# Editing a nanobody against a thioredoxin-like protein

The target is a thioredoxin-like fold domain-containing protein from Hydrogenophilales.

Target sequence: MPPVRNLHKDGVAARAIHGAILLVLVEKGCVYCQHALDDFLIPMSRNRDYRRRLVMRRLKVSGKTNITDFDGRLVPAKTIAGRYGQQIVPAVVLLDSQGRLLGEPLVGLTTPEYYGLYLDQAIDAAVAKVRGQTPPP

Starting nanobody, numbered sequentially along the chain: QVQLQESGGGLVQAGGSLRLSCAASGSIISKMASGWYRQAPGKQREFVAISFLGRTNYAGSVKGRFTISRDNAKNTVYLQMNSLEPEDTAVYYCNVQSFSDEYWGQGTQVTVSA

A model of the two together, with the target as the first chain:
Amino acid sequence: MPPVRNLHKDGVAARAIHGAILLVLVEKGCVYCQHALDDFLIPMSRNRDYRRRLVMRRLKVSGKTNITDFDGRLVPAKTIAGRYGQQIVPAVVLLDSQGRLLGEPLVGLTTPEYYGLYLDQAIDAAVAKVRGQTPPP
Amino acid sequence: QVQLQESGGGLVQAGGSLRLSCAASGSIISKMASGWYRQAPGKQREFVAISFLGRTNYAGSVKGRFTISRDNAKNTVYLQMNSLEPEDTAVYYCNVQSFSDEYWGQGTQVTVSA
């Protein structure tokens, strides 16, 4: 699952597939972040059905490398994390091609059995909004 | 203060069926994922089935035999248990969970005799 470097390009890529951006906010030494990544998000990022609907990126909140924002400006990782109000990691946000939220952020971790259902519901709802459709049940 | 109440447990012979119900005192079933866990004597609590907005997931040991469903108007979740086996003997717990909240019922006993 690639780290975020250029959200402007990620926005272009999301438009090209009529899809959303899934951004996962993580921190160094975060055990729960590693569980979310290893058990769900990394396998999903390799799956064709998710790649057809999502541009998936990870953001290290304490990262030192500046990121190209949706408007093309270079900003610190903490600026992007702060935009979505995330004090707690892991956090998953679903964004349109302009970086607007497509639903409530998924903050923290549930038990594994529930996390996958919440992820899929949030993804389906976000993609339906981008495509002007009613979310599937 | 949300409360969950399970019902429908009991004694049944192998091959039989039971339907468990979980009624919530608040309007949370339409908004949160809900499901069933079970605990056999001397064992850890284990996942059985969950449902959220038409999505379901089942433990491998019950898939094809158990069906979770919900009635949002009654704020109730159900577990239809068919083809019961002695290994299904356990206390069954209703669980409702979001990222910020978790609720458990008190449990209902299911006993499957050979």

All structures here are computed models of the target with its binder, so every binding outcome is a prediction rather than a measurement.

## F52→V and R55→Q

The starting nanobody is the current lead. What happens when its CDR2 receives F52→V and R55→Q?

Result: Predicted affinity is much lower, and both edits are dropped. In the current lead, F52 rests against target L117, Y118 and Q121, while R55 touches target D120 and Q121 and forms a salt bridge with D124. The mutant cannot be placed reliably. Lost hydrophobic reach, lost charge or both could be responsible.

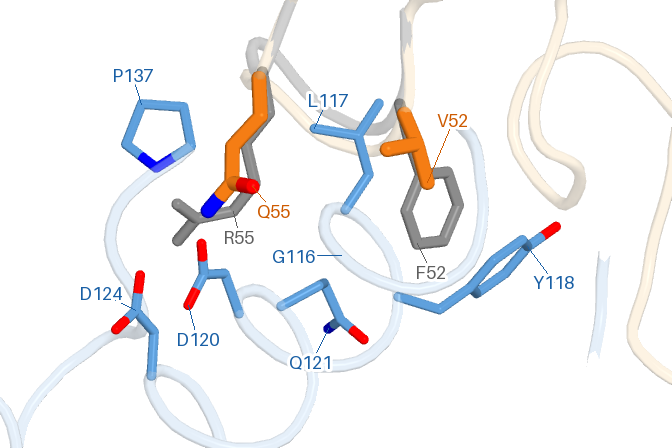
F52→V and R55→Q are overlaid on the earlier pose near target L117, Y118, Q121 and D124, with old side chains gray, new ones orange and target residues blue. The close-ups each come from a single predicted structure, whose polar contacts are dashed; the description keeps to bonds found in a majority of the models.

## N57→K

How does the complex respond to N57→K in the binder's CDR2?

Result: The edit is predicted to stabilize the complex, and this mutant becomes the current lead. N57 only grazes target E113, and K57 makes no lasting contact. Longer-range attraction to that glutamate is possible, but the contacts do not explain the gain.

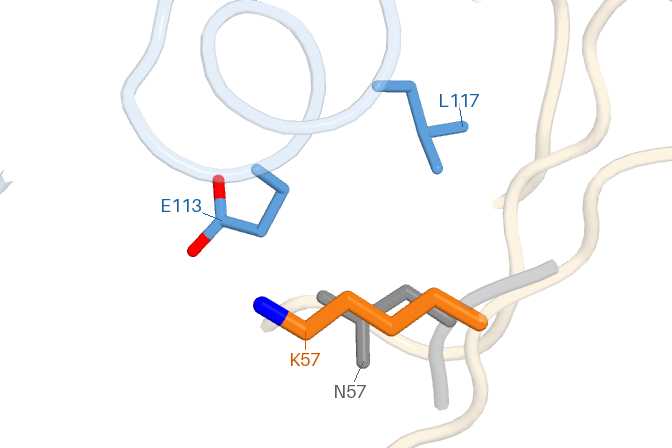
N57→K is shown with target E113 and L117.

## G35→W and N95→K

What follows from pairing G35→W in CDR1 with N95→K in CDR3?

Result: The pair is predicted to destabilize the complex greatly and is discarded. Binder G35 and N95 both hydrogen-bond to target Y114, and N95 also lies against it. The mutant has no dependable pose. A bulky ring or a long, charged side chain may crowd this tyrosine, though neither edit is tested alone.

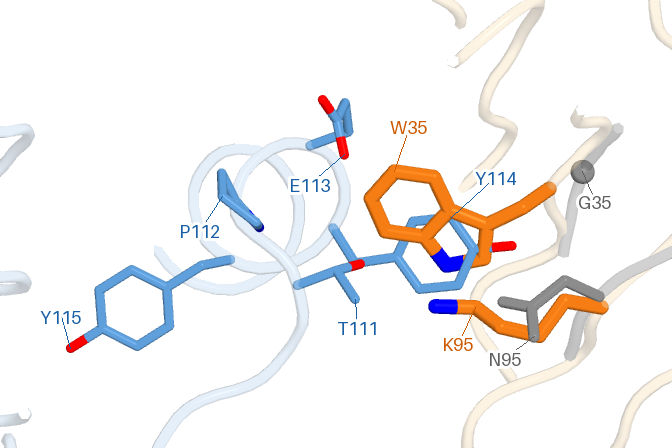
G35→W and N95→K are superimposed on the earlier pose around target E113, Y114 and Y115.

## F52→Y and V96→L

How does a mutant with F52→Y in CDR2 and V96→L in CDR3 fare?

Result: Its predicted affinity is far lower, so the current lead stands. Binder F52 meets target L117, Y118 and Q121, whereas V96 hardly reaches target Y114. The added hydroxyl or the larger leucine might disturb the fit, but with no trustworthy pose the cause stays open.

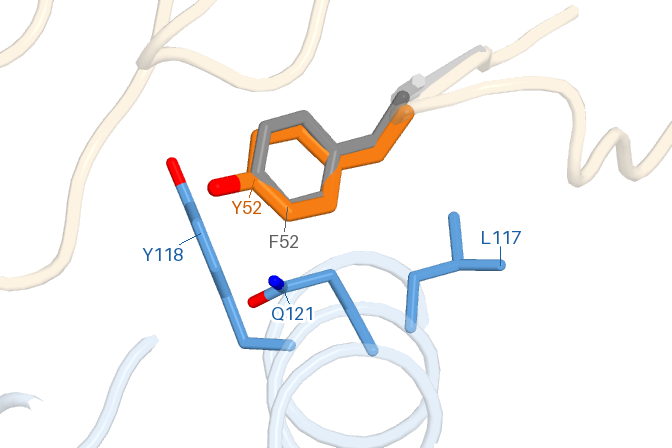
F52→Y appears beside target L117, Y118 and Q121.

## I50→V and L53→G

What is the effect of shortening two CDR2 side chains through I50→V and L53→G?

Result: Predicted affinity is higher, and both edits enter the current lead. V50 keeps isoleucine's contacts with target Y114 and L117 but loses E113. G53 gives up leucine's contact with target Q121 and brushes P137, while binder G54 gains a backbone-to-backbone hydrogen bond with that proline. Glycine's flexibility may permit this bond, although the credit cannot be assigned to either edit.

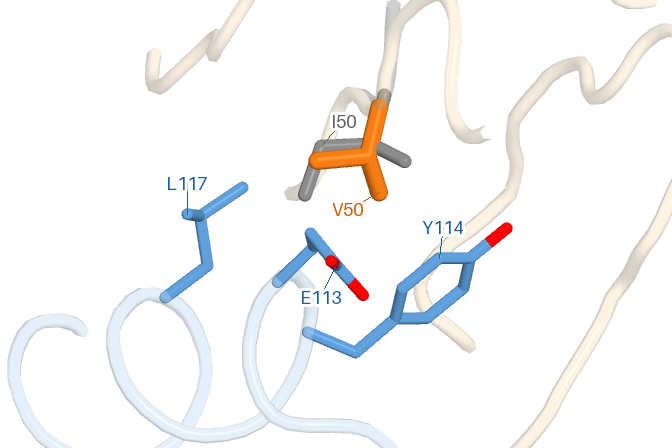
I50→V is drawn with target E113, Y114 and L117.

## G53→F and F99→N

What do G53→F in CDR2 and F99→N in CDR3 do together?

Result: They are predicted to destabilize the complex severely, and neither is kept. F53 trades glycine's faint contact with target P137 for packing against Q121. Binder F99 spans target L106, G108, L109, T110, Y115 and Y118, but N99 reaches only V107 and G108, hydrogen-bonding to the V107 backbone. Losing the ring's broad packing is a plausible cause, though F53 may contribute.

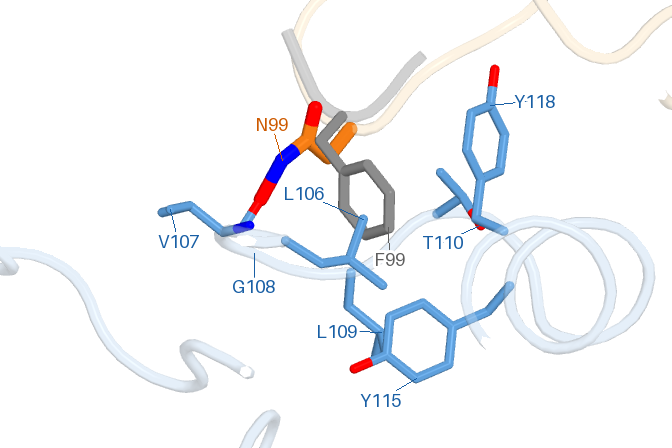
F99→N is shown against target L106 through T110, Y115 and Y118.

## N95→H

Where does N95→H in CDR3 take predicted affinity?

Result: Predicted affinity is higher, making this mutant the current lead. H95 preserves asparagine's hydrogen bonds to target Y114 and adds packing against it. Nearby, binder Q97 gains contact with target T110 and loses one hydrogen bond to T111. Histidine probably suits the tyrosine because it offers a flat ring along with polar atoms.

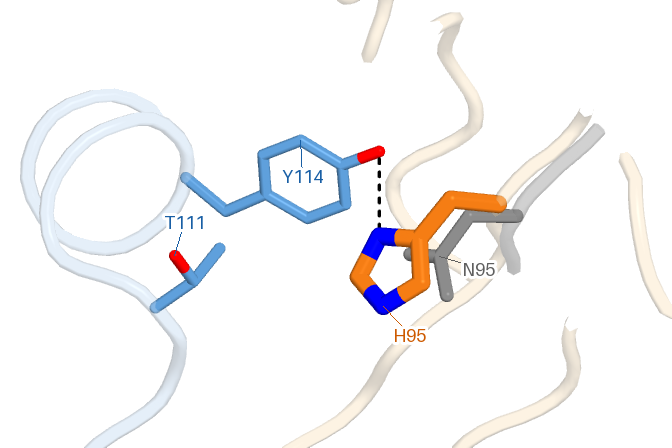
N95→H appears with target T111 and Y114.

## G53→Q

What comes of G53→Q in the binder's CDR2?

Result: Predicted affinity is essentially unchanged, and the current lead retains glycine. Like G53, Q53 only skims target P137, and it adds a similarly light touch on Q121. The side chain seems to contribute little here.

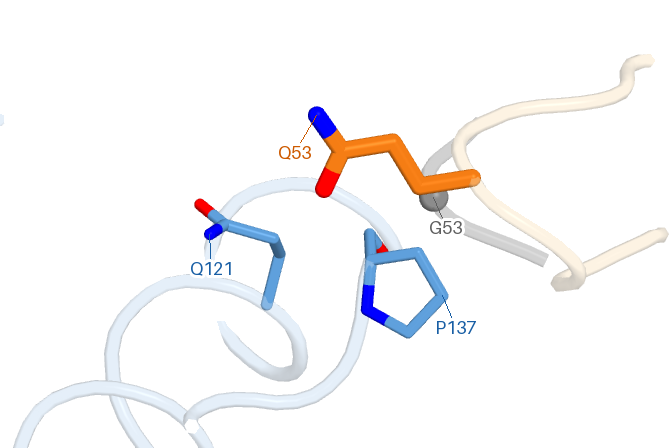
G53→Q is pictured near target Q121 and P137.

## A33→V

How does A33→V in CDR1 affect the complex?

Result: A large destabilization is predicted, so alanine stays. Binder A33 sits against target Y114 and Y118, with a backbone hydrogen bond to Y118. V33 keeps these contacts and adds target L117, but binder Y37 loses a hydrogen bond to target T111. The branched side chain may push a close-fitting interface out of alignment.

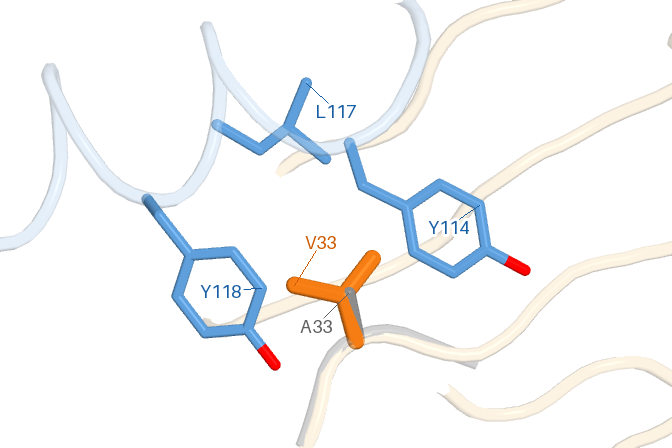
A33→V is shown among target Y114, L117 and Y118.

## A33→Y

What about an aromatic ring at the same position, with A33→Y?

Result: This mutant has much lower predicted affinity and is set aside. Alanine fits against target Y114 and Y118, but the tyrosine mutant yields no convincing pose. There is probably too little room for another ring.

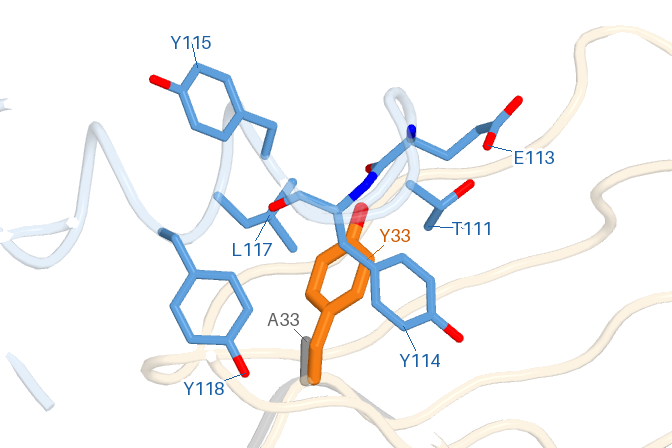
A33→Y is laid onto the earlier pose beside target Y114, L117 and Y118.

## F99→Y

Does adding a hydroxyl in CDR3 through F99→Y matter?

Result: The edit is predicted to destabilize the complex strongly, and F99 remains. Y99 keeps all of phenylalanine's target partners and adds V107, so the contacts alone do not explain the loss. One possibility is that the hydroxyl sheds water in this largely nonpolar site without finding a hydrogen-bond partner.

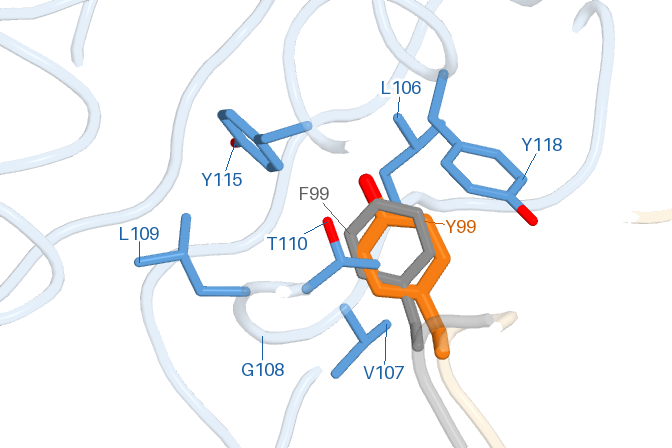
F99→Y is drawn alongside target L106 through T110, Y115 and Y118.

## H95→E

What happens when H95→E puts an acidic residue in CDR3?

Result: Predicted affinity falls steeply, and histidine is retained. E95 still hydrogen-bonds to target Y114 but lacks histidine's packing. Binder Y37 also loses its hydrogen bonds to target T111 and E113, and binder Q97 loses contact with target T110. Removing the ring and bringing negative charge toward target E113 may both be costly.

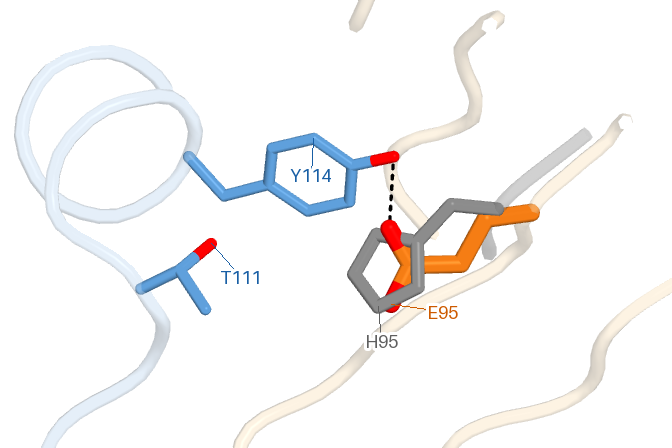
H95→E is pictured with target T111 and Y114.

## A33→N

How does the polar edit A33→N in CDR1 compare with the current lead?

Result: Predicted affinity is far lower, and the edit is dropped. No reliable pose emerges to show what replaces alanine's contacts with target Y114 and Y118. Valine, tyrosine and asparagine differ in chemistry but are all larger than alanine, which suggests a size limit.

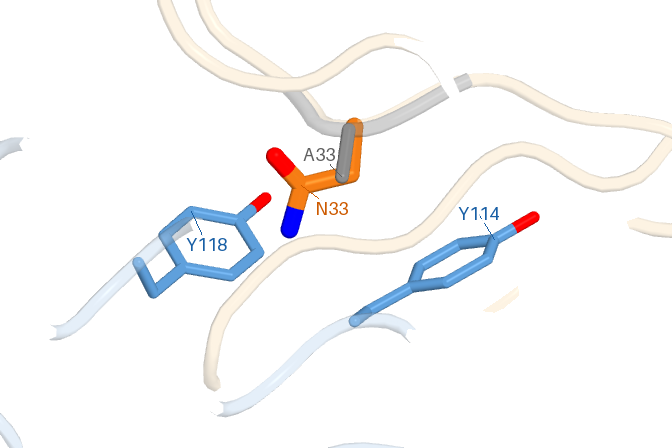
A33→N is overlaid on the earlier pose next to target Y114 and Y118.

## Q97→I

What does the hydrophobic edit Q97→I do in CDR3?

Result: It is predicted to destabilize the complex greatly, so glutamine stays. Binder Q97 lies against target T110 and Y114, hydrogen-bonds to the T111 backbone and makes a backbone hydrogen bond to Y118. The mutant's placement is uncertain. Isoleucine lacks glutamine's amide and reach, and either could matter beside this target loop.

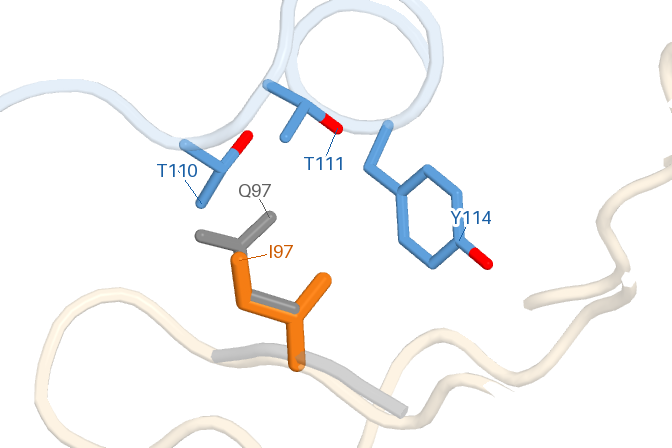
Q97→I appears near target T110, T111 and Y114.

## F52→L

What is the outcome of F52→L in CDR2?

Result: Predicted affinity is higher, and this mutant becomes the current lead. L52 contacts target L117, Y118 and Q121 as phenylalanine does, while binder G35 loses its backbone hydrogen bond to target Y114. These contacts do not account for the gain, though leucine may fit the helix surface more comfortably.

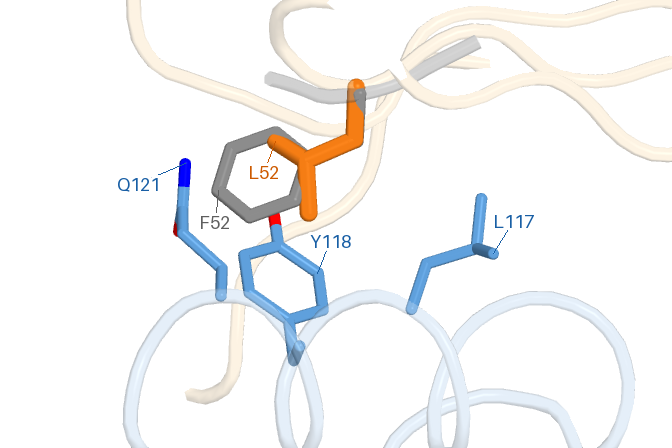
F52→L is shown with target L117, Y118 and Q121.

## I50→V, F52→L, L53→G, N57→K and N95→H together

The best design overall carries these five edits. Its interface is modeled with confidence, and its predicted affinity is far higher than the starting nanobody's.

Final sequence: QVQLQESGGGLVQAGGSLRLSCAASGSIISKMASGWYRQAPGKQREFVAVSLGGRTKYAGSVKGRFTISRDNAKNTVYLQMNSLEPEDTAVYYCHVQSFSDEYWGQGTQVTVSA

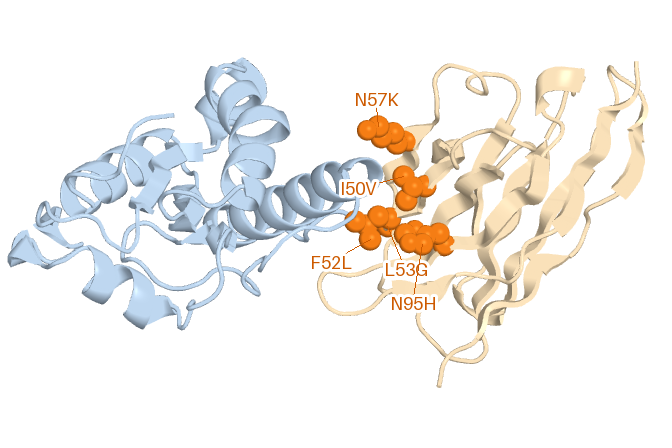
The whole final complex is shown with the target pale blue, the binder pale orange and side chains that differ from the start as orange spheres.

The predictions favor a binder that fits closely around target Y114 and Y118. That means a small alanine at binder position 33, a hydrogen-bonding histidine ring at 95 and a glutamine at 97 that also engages the target backbone. Phenylalanine is favored at 99, covering the adjacent target loop. Binder framework residues Y37 and F47 support the interface near target E113, though neither is tested.

In CDR2, the models favor leucine at 52 against the target helix, with valine at 50 and glycine or glutamine at 53. Binder G54 and R55 hydrogen-bond to target P137, and R55 keeps its salt bridge with target D124. Lysine is preferred to asparagine at 57 despite having no steady contact.

The predictions argue against larger residues at binder position 33, glutamate at 95, isoleucine at 97 and an added hydroxyl at 99. They also disfavor the pairs F52→V with R55→Q, G35→W with N95→K, F52→Y with V96→L, and G53→F with F99→N, without showing which edit in each is responsible.